The binder covers a largely nonpolar surface of 2-phospho-L-lactate guanylyltransferase from Nitrososphaerota, made up of an accessible β-strand and the helices and loops around it.

Target sequence: MRTAAIIPVKSFERAKTRLGIGGRRRSELCRLMLAEVLGAAAGSSHIDEVVVVTRDPEAARMGRGAGATVLDDPEEAGVNEAIAIADRHVAGSGLDASIVLPQDIPFMTSDEIAFLMGHAAPPSFVIVVPSRRFDGTNALVRMPGGIMRTHYDEDSYRIHLAEAGKVTPNAALLFSAGMMADIDTMEDITQMPEAGRKPDVARRIREIAGA

Starting nanobody (VHH): QVQLQESGGGLVQAGGSLRLSCAASERTLSTYAMGWFRQGPGKEREFAAAINWNGDVTYYADSVKGRFTISRDNDKNTVYLQMNSLKPDDTAVYYCAALPDGVVIWFLSDSYYDYWGQGTQVTVSS

Predicted complex (target, then binder):
């Protein structure tokens, strides 16, 4: 089963405005978190291609440096539109499955990707990993890679499960702590529930954010 | 090995309510994901509801959403299905199922659940 990791990346200047920190520090934080997500994806034996979708020139350089295919997102119309760009690429490349990985889950590890893919159910399946607050979706595994459109816009993990049920009997909700630990608010940084997974990364996040 | 026993089935008029229970023997269910499935006359077994190991997350088939509530009491080693506003189409044998890896809940696909009860009949008269 050949799998693409799809990493949609919002321009750093427009990302994480809810943190309430200066733009230079937000950009530095976004770089740190993307580097961790890219490293985990590129280091996974279960990922055959990393696909970064972005209009941000620095995110594109980081993607290329990690060996990723970089696709342009010139309109930056939203995360679902970025994933659709990647889905067309994946369909044209003959890959079997895809995993969507948000840019803001820095404590995710390659071992967690292996854990998710160990629950694969070919020839068709969907695995949803929710956000830790259970109001959204973080990781999303799909086989075939574009079996359904994504709905990352609202209280989305329930929407993703409902849509998966229309296209495959093999839909699952799976909990993986590092994948569930997105960083979106200062409260997330203050609590940082998965800091122990990557203590140097956690320290750098606190320094950048002034926490 | 987990032995599951459903109870609480029976005959009820349309619009009525029933509460199904699923109790385990031999082993605690506190690390298990649990599901309820049902099989109507002449139909394949279908997913109804699921709950993760600690009860924080539930999911329902569209056909029962808003009418059925799954819950668990890990101290009593029991899972419940509260069924309200019952319809004749809810007539089925209801099965409780357990999956030892409580961090994964497979919806719709009964092939991933390792342990099953014998079933309890629910009959809804018009």
């Amino acid at each position: 089963m050949r799998t693409a990791a799809i990493i949609p990346v919002k321009s750093f200047e427009r990302a994480k405005t809810r943190l309430g920190i200066g733009g230079r520090r937000r950009s530095e934080l976004c770089r740190l978190m993307l580097a961790e997500v890219l490293g985990a994806a590129a280091g996974s034996s279960h990922i055959d291609e990393v696909v970064v979708v972005t209009r941000d020139p620095e995110a594109a350089r980081m993607g290329r440096g990690a060996g990723a295919t970089v696709l342009d997102d010139p309109e930056e119309a939203g995360v679902n539109e970025a994933i659709a760009i990647a889905d067309r690429h994946v369909a044209g490349s003959g890959l079997d499955a895809s995993i969507v990985l948000p840019q803001d889950i820095p404590f995710m590890t390659s071992d967690e990707i292996a854990f998710l893919m160990g629950h694969a159910a070919p020839p068709s399946f969907v695995i949803v990993v929710p956000s830790r607050r259970f109001d959204g979706t973080n990781a999303l595994v799909r086989m075939p890679g574009g079996i359904m459109r994504t709905h990352y816009d609202e209280d989305s993990y329930r929407i993703h499960l409902a849509e998966a049920g229309k296209v495959t009997p093999n839909a699952a909700l799976l909990f993986s702590a590092g994948m569930m630990a997105d960083i979106d608010t200062m409260e997330d940084i203050t609590q940082m529930p998965e800091a122990g997974r990557k203590p140097d990364v956690a320290r750098r996040i606190r320094e950048i954010a002034g926490a | 090995q987990v032995q599951l026993q459903e109870s609480g089935g029976g005959l009820v008029q349309a619009g009525g309510s029933l509460r199904l229970s699923c109790a385990a023997s031999e082993r605690t269910l506190s690390t298990y994901a649990m599901g309820w499935f049902r099989q109507g006359p002449g139909k394949e077994r279908e997913f109804a509801a699921a709950i993760n190991w600690n009860g924080d997350v539930t999911y329902y088939a569209d056909s029962v959403k808003g009418r059925f509530t799954i819950s668990r009491d890990n101290d009593k080693n029991t899972v419940y299905l509260q069924m309200n506003s019952l319809k004749p189409d809810d007539t089925a044998v209801y099965y409780c199922a357990a999956l030892p890896d409580g961090v994964v809940i497979w919806f719709l696909s009964d092939s991933y659940y390792d342990y099953w009860g014998q079933g309890t009949q629910v009959t809804v008269s018009s």

All structures and effects on binding described here are computed, so they are plausible estimates and not measurements. Residues are numbered sequentially along each chain, not by an antibody scheme.

In the starting design, CDR3 runs alongside the target strand, with binder V103, I105 and F107 forming backbone hydrogen bonds to target F175, L173 and A171, respectively. Binder W106 lies between the strand and target H119, while CDR2 meets target F134, L161, L173 and F175. Each design is made from and compared with the baseline, the best design up to that point.

## Design 1: T58A+S109D

T58A+S109D is disfavored by the calculation. In the baseline, T58 of CDR2 only grazes target R158, whereas S109 of CDR3 hydrogen-bonds to target N170 and, through its backbone, to P169. The variant has no reliable pose. A charged aspartate may fit this loop less well than serine, but the two edits cannot be separated.

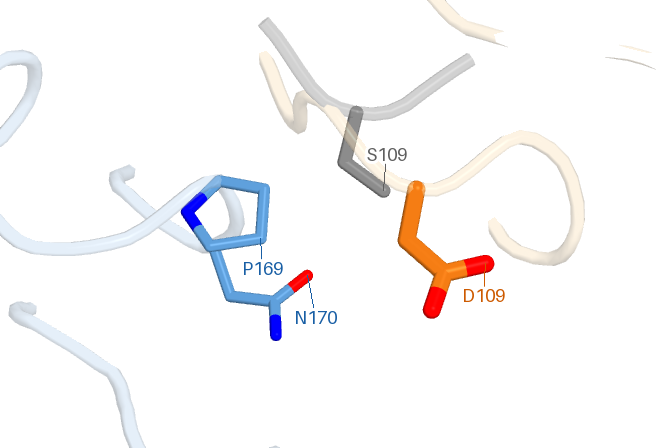
S109D near target P169 and N170, with the old side chain in gray, the new one in orange and target residues in blue. Here and below, any dashes link polar atoms that lie close in one sampled model; the discussion ignores those that don't recur across predictions.

## Design 2: Y112F

Y112F gives a poorer predicted binder. Y112 of CDR3 rests against target N170, and the edit removes only its hydroxyl. That group may be useful beside a polar asparagine in this background, although the variant is placed too uncertainly to show what changes.

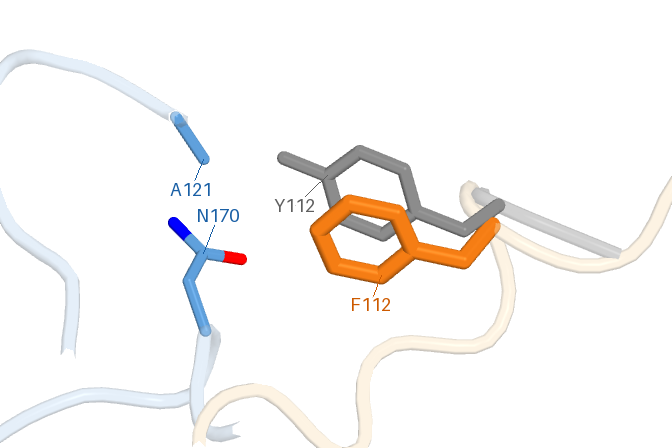
Y112F, overlaid on the baseline pose, with target A121 and N170.

## Design 3: W106L+L108N

With W106L+L108N, predicted binding is weaker. In CDR3, W106 spans target H119, A121 and N170 through A172, and L108 lies against target G165 and P169. No dependable pose emerges for the variant. Leucine cannot cover the area of an indole ring, which is a plausible cost, though either edit could contribute.

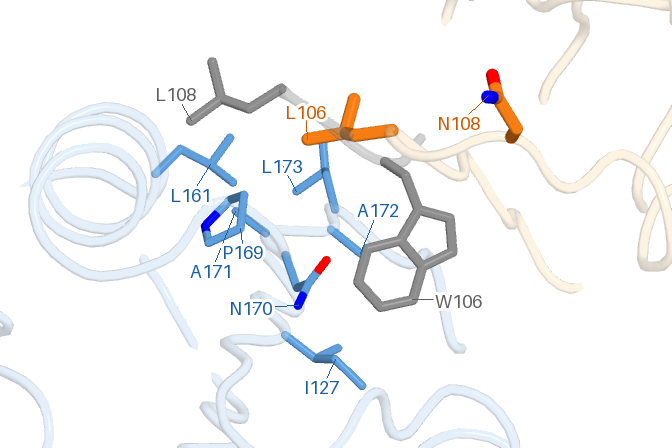
W106L+L108N with target I127, L161 and P169 through L173.

## Design 4: V57T

V57T is computed to be unfavorable. V57 of CDR2 sits among target F134, L173 and F175. Threonine has nearly the same shape but would bring a hydroxyl into this hydrophobic cluster, presumably at a desolvation cost. Its actual contacts are unclear because the variant cannot be placed with confidence.

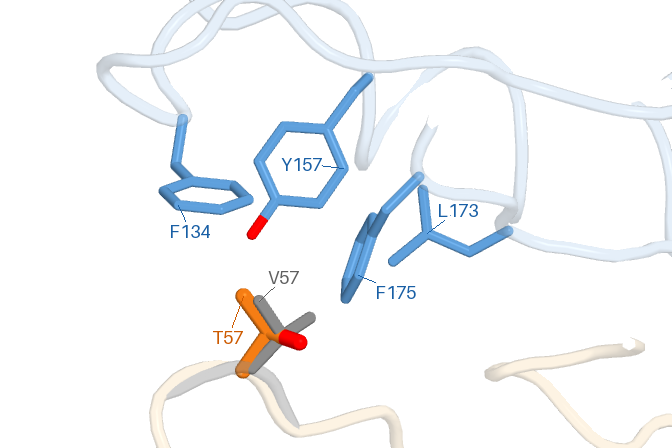
V57T, overlaid on the baseline pose, with target F134, Y157, L173 and F175.

## Design 5: Y59I

Y59I is favored by the calculation. In CDR2, the tyrosine contacts target L161, whereas the isoleucine contacts target L173. Elsewhere, binder W106 gains target I127, binder F107 loses target L173, and binder S109 loses its backbone bond to target P169. A compact aliphatic side chain may suit this leucine-lined patch, although the mixed contact changes do not fully explain the result. Y59I is carried forward.

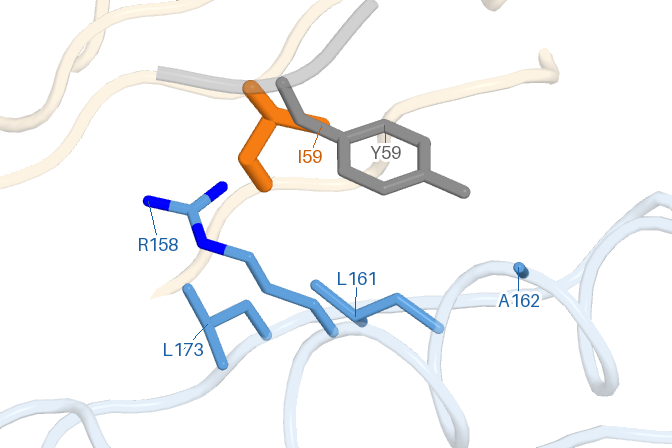
Y59I with target R158, L161, A162 and L173.

## Design 6: V103I+I105W

V103I+I105W is a poorer predicted binder than the Y59I baseline. Both CDR3 positions pair with the target backbone, and their side chains meet target F115 and F175, respectively. The variant's pose is uncertain. Added bulk, particularly from tryptophan, may interfere with the close approach that strand pairing requires.

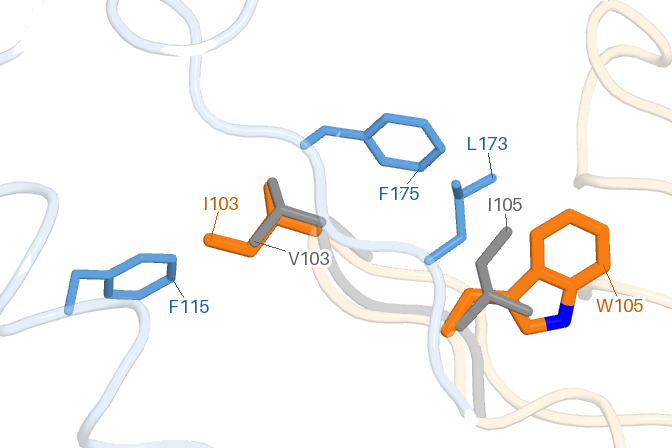
V103I+I105W with target F115, L173 and F175.

## Design 7: I105F+S109E

Predicted binding is much weaker with I105F+S109E. In the baseline, binder I105 bonds to the backbone of target L173 and leans on F175, while binder S109 only brushes target P169. The variant yields no trustworthy pose. Either an aromatic ring in the paired segment or a charge beside the target loop could be responsible.

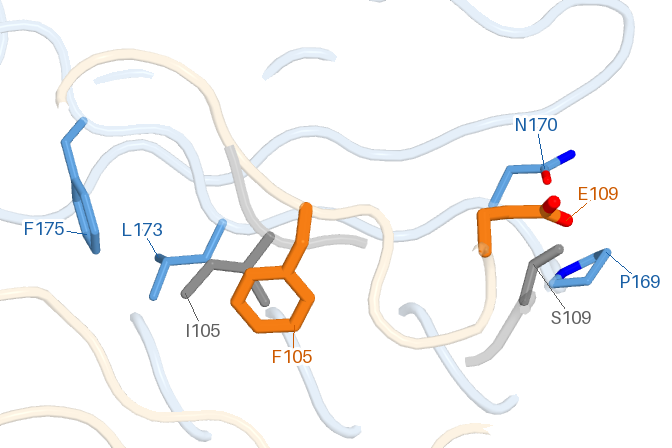
I105F+S109E with target P169, N170, L173 and F175.

## Design 8: G55F+Y112F

G55F+Y112F is a much better predicted binder. G55 of CDR2 has no consistent target contact, but F55 reaches target F134, F175 and M180. In CDR3, Y112 hydrogen-bonds to target N170 in this baseline, and F112 instead lies against A121 and N170.

Because Y112F alone is disfavored in design 2, the gain more likely comes from F55 covering aromatic and methionine side chains. This remains an inference, since G55F is not tested alone and the background now includes I59. Both edits enter the baseline.

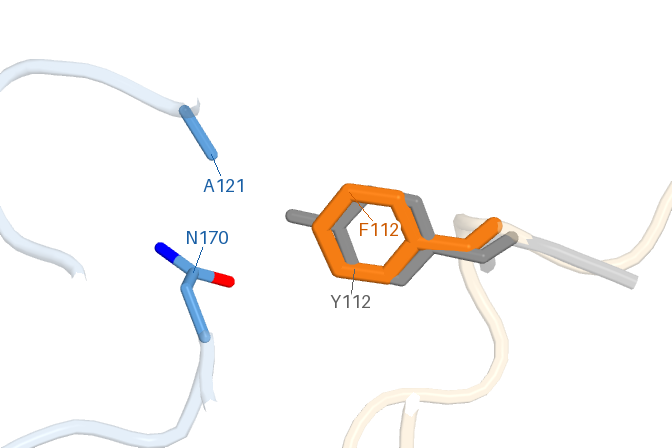
Y112F with target A121 and N170.

## Design 9: I59Y+L108N

The calculation strongly disfavors I59Y+L108N. The edits replace binder I59, which contacts target L173, and binder L108, which contacts target G165 and P169. No reliable pose is available to show new contacts. Reversing the edit of design 5 probably accounts for some of the loss, and the part played by N108 is unresolved.

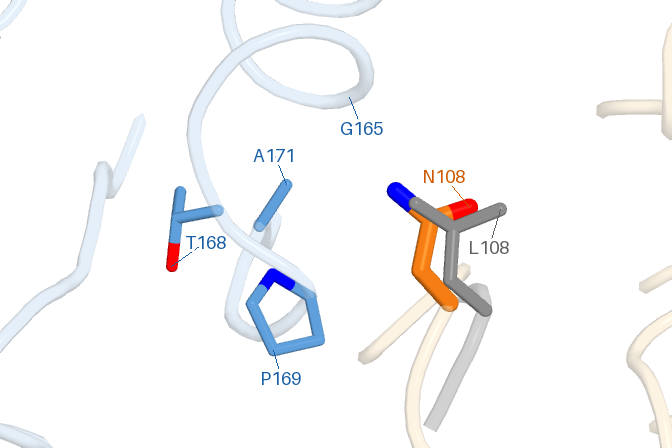
L108N with target G165, T168, P169 and A171.

## Design 10: W106L

W106L alone is computed to be highly unfavorable. The binder's tryptophan covers target H119, A121, I127 and N170 through A172, whereas leucine scarcely reaches A171 and A172. Hydrogen bonds from binder D101 to target H119 and from binder F107 to target A171 also disappear, as does the contact of binder V103 with target F115. The broad indole thus appears both to fill its own site and to seat the neighboring parts of CDR3.

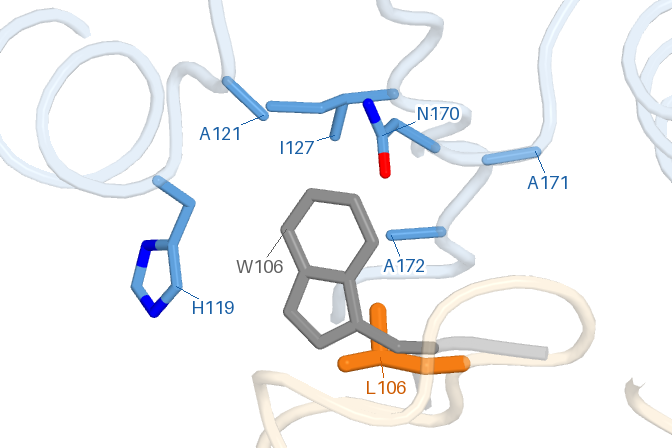
W106L with target H119, A121, I127 and N170 through A172.

## Design 11: I59Y+V103R

I59Y+V103R weakens predicted binding. Binder position 59 trades target L173 for L161, reversing the switch in design 5. Binder R103 keeps valine's contact with target F115 and its backbone bond to F175, but binder D101 loses its bond to target H119. The restored tyrosine is a reasonable suspect, though a cost from arginine is not excluded.

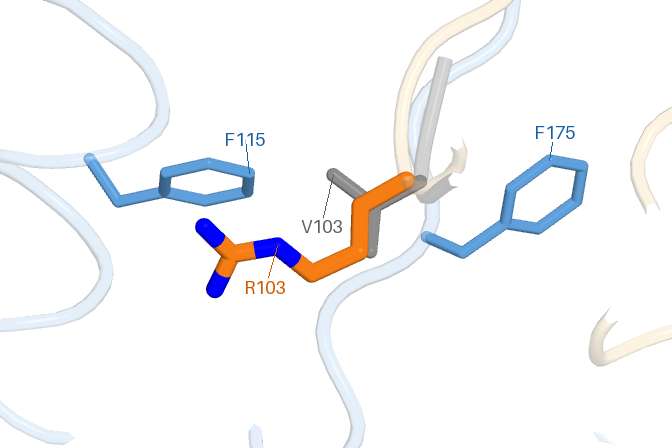
V103R with target F115 and F175.

## Design 12: V103R+W106L

V103R+W106L is a far poorer predicted binder. Binder R103 again preserves the contacts of valine, but L106 retains only a marginal touch on target A172. Binder I105 gains packing against target L173, while binder V57 loses target F175 and binder D101 and V104 both lose target H119. The resemblance to design 10 suggests that removing the tryptophan is the main cause.

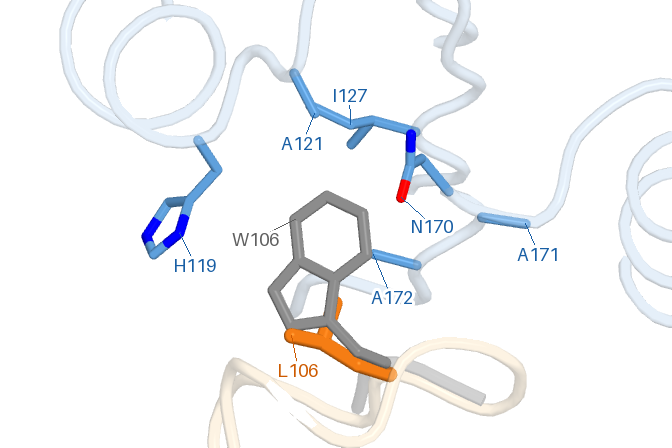
W106L with target H119, A121, I127 and N170 through A172.

## Design 13: V103R+L108N

Predicted binding is stronger with V103R+L108N. Binder N108 stays against target G165 and P169, as leucine does, and adds hydrogen bonds to the backbone of G165 and T168. Binder R103 maintains the contacts with target F115 and F175. Binder S109 now rests on target P169, and the bond from binder D101 to target H119 is lost.

An amide that satisfies exposed backbone groups at the end of a target helix is a plausible source of the gain. However, neither edit is tested alone, and each also occurs in disfavored pairs with W106L or I59Y, so any benefit seems to be conditional or outweighed there. Both edits are carried forward.

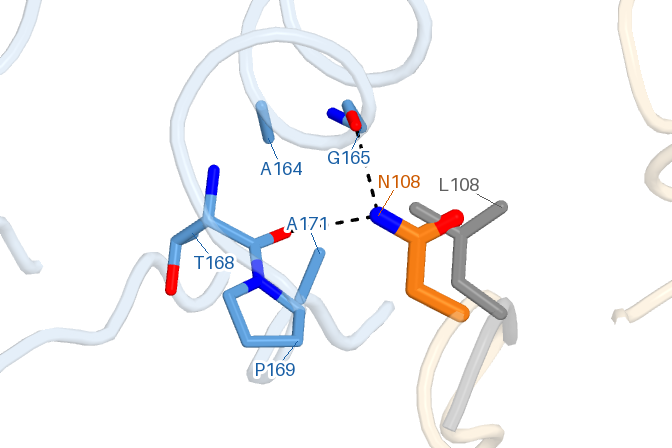
L108N with target A164, G165, T168, P169 and A171.

## Design 14: I59Y+W106L

I59Y+W106L is strongly disfavored by the calculation. In the updated baseline, binder I59 touches both target L161 and L173, and binder W106 still bridges from target H119 and A121 to the strand. The variant cannot be positioned reliably. The result agrees with designs 5 and 10, which separately favor isoleucine and tryptophan at these positions.

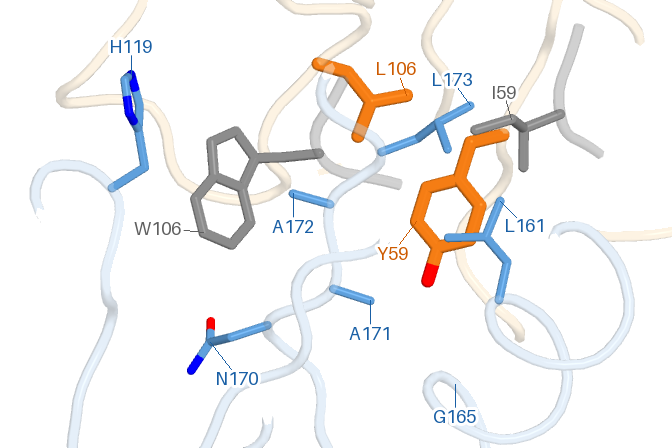
I59Y+W106L with target H119, L161, G165 and N170 through L173.

## Design 15: W106L+F107V

For W106L+F107V, predicted binding is much weaker. Next to the tryptophan in CDR3, F107 lies against target L161, A171 and A172 and bonds to the backbone of A171. Shrinking both aromatics probably strips much of the packing around the paired strand, and no convincing pose remains. Since W106L is already very costly alone, the effect of F107V is unknown.

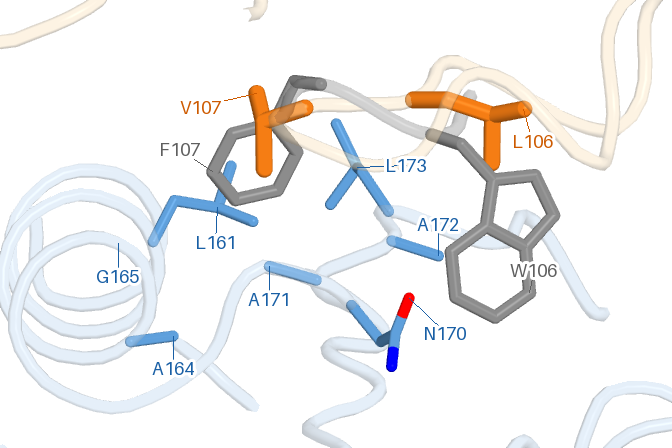
W106L+F107V with target L161, A164, G165 and N170 through L173.

## Design 16: G102I+W106Y

G102I+W106Y is computed to be unfavorable. CDR3 position 102 only skims target F175, whether it is glycine or isoleucine. Binder Y106 hydrogen-bonds to target H119 and contacts A172, but lacks tryptophan's packing against A121, N170 and A171. Binder I105 gains packing against target L173. The new interactions may not repay the smaller ring's lost coverage, and replacing glycine could also strain the loop.

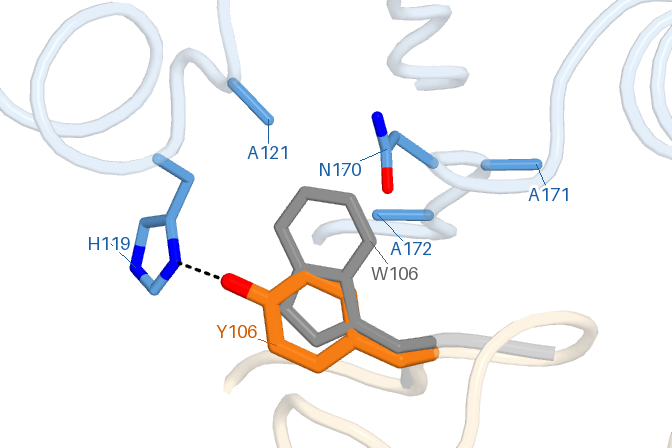
W106Y with target H119, A121 and N170 through A172.

## Final design and target preferences

The best design is design 13, which carries G55F+Y59I+V103R+L108N+Y112F. It is a far better predicted binder than the starting nanobody, and its interface is modelled with confidence.

Final sequence: QVQLQESGGGLVQAGGSLRLSCAASERTLSTYAMGWFRQGPGKEREFAAAINWNFDVTIYADSVKGRFTISRDNDKNTVYLQMNSLKPDDTAVYYCAALPDGRVIWFNSDSFYDYWGQGTQVTVSS

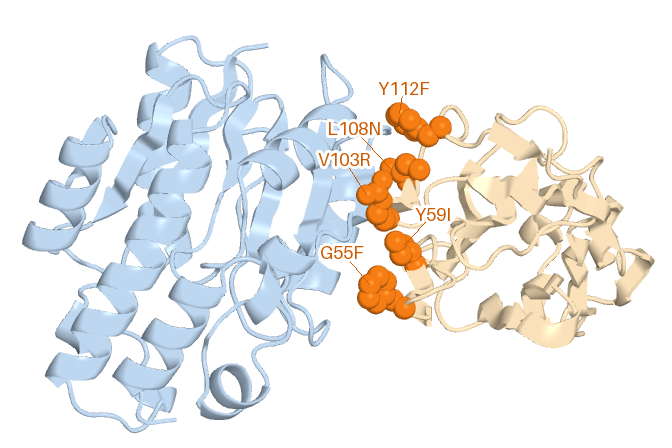
The whole final complex, with the target in pale blue, the binder in pale orange and the side chains that differ from the start as orange spheres.

The predictions favor a CDR3 that pairs with the target backbone from P169 to F175 through binder positions 103, 105, 107 and 109. The clearest side-chain preference is for tryptophan at binder position 106, spanning target H119, A121 and the strand, with I105 and F107 packing on either side. Position 103 keeps its contacts as either valine or arginine. Asparagine at 108, favored together with R103, offers hydrogen bonds to the backbone of target G165 and T168.

In CDR2, the predictions favor hydrophobic side chains: F55 and V57 against target F134 and F175, and I59 against target L161 and L173. In CDR3, F112 is supported only in combination with F55.

The edits that the calculations argue against most directly are leucine at binder position 106, threonine at 57 and a return to tyrosine at 59. Aromatics at 105, acidic residues at 109, tyrosine at 106 and valine at 107 occur only in disfavored pairs, so the case for avoiding each is less certain.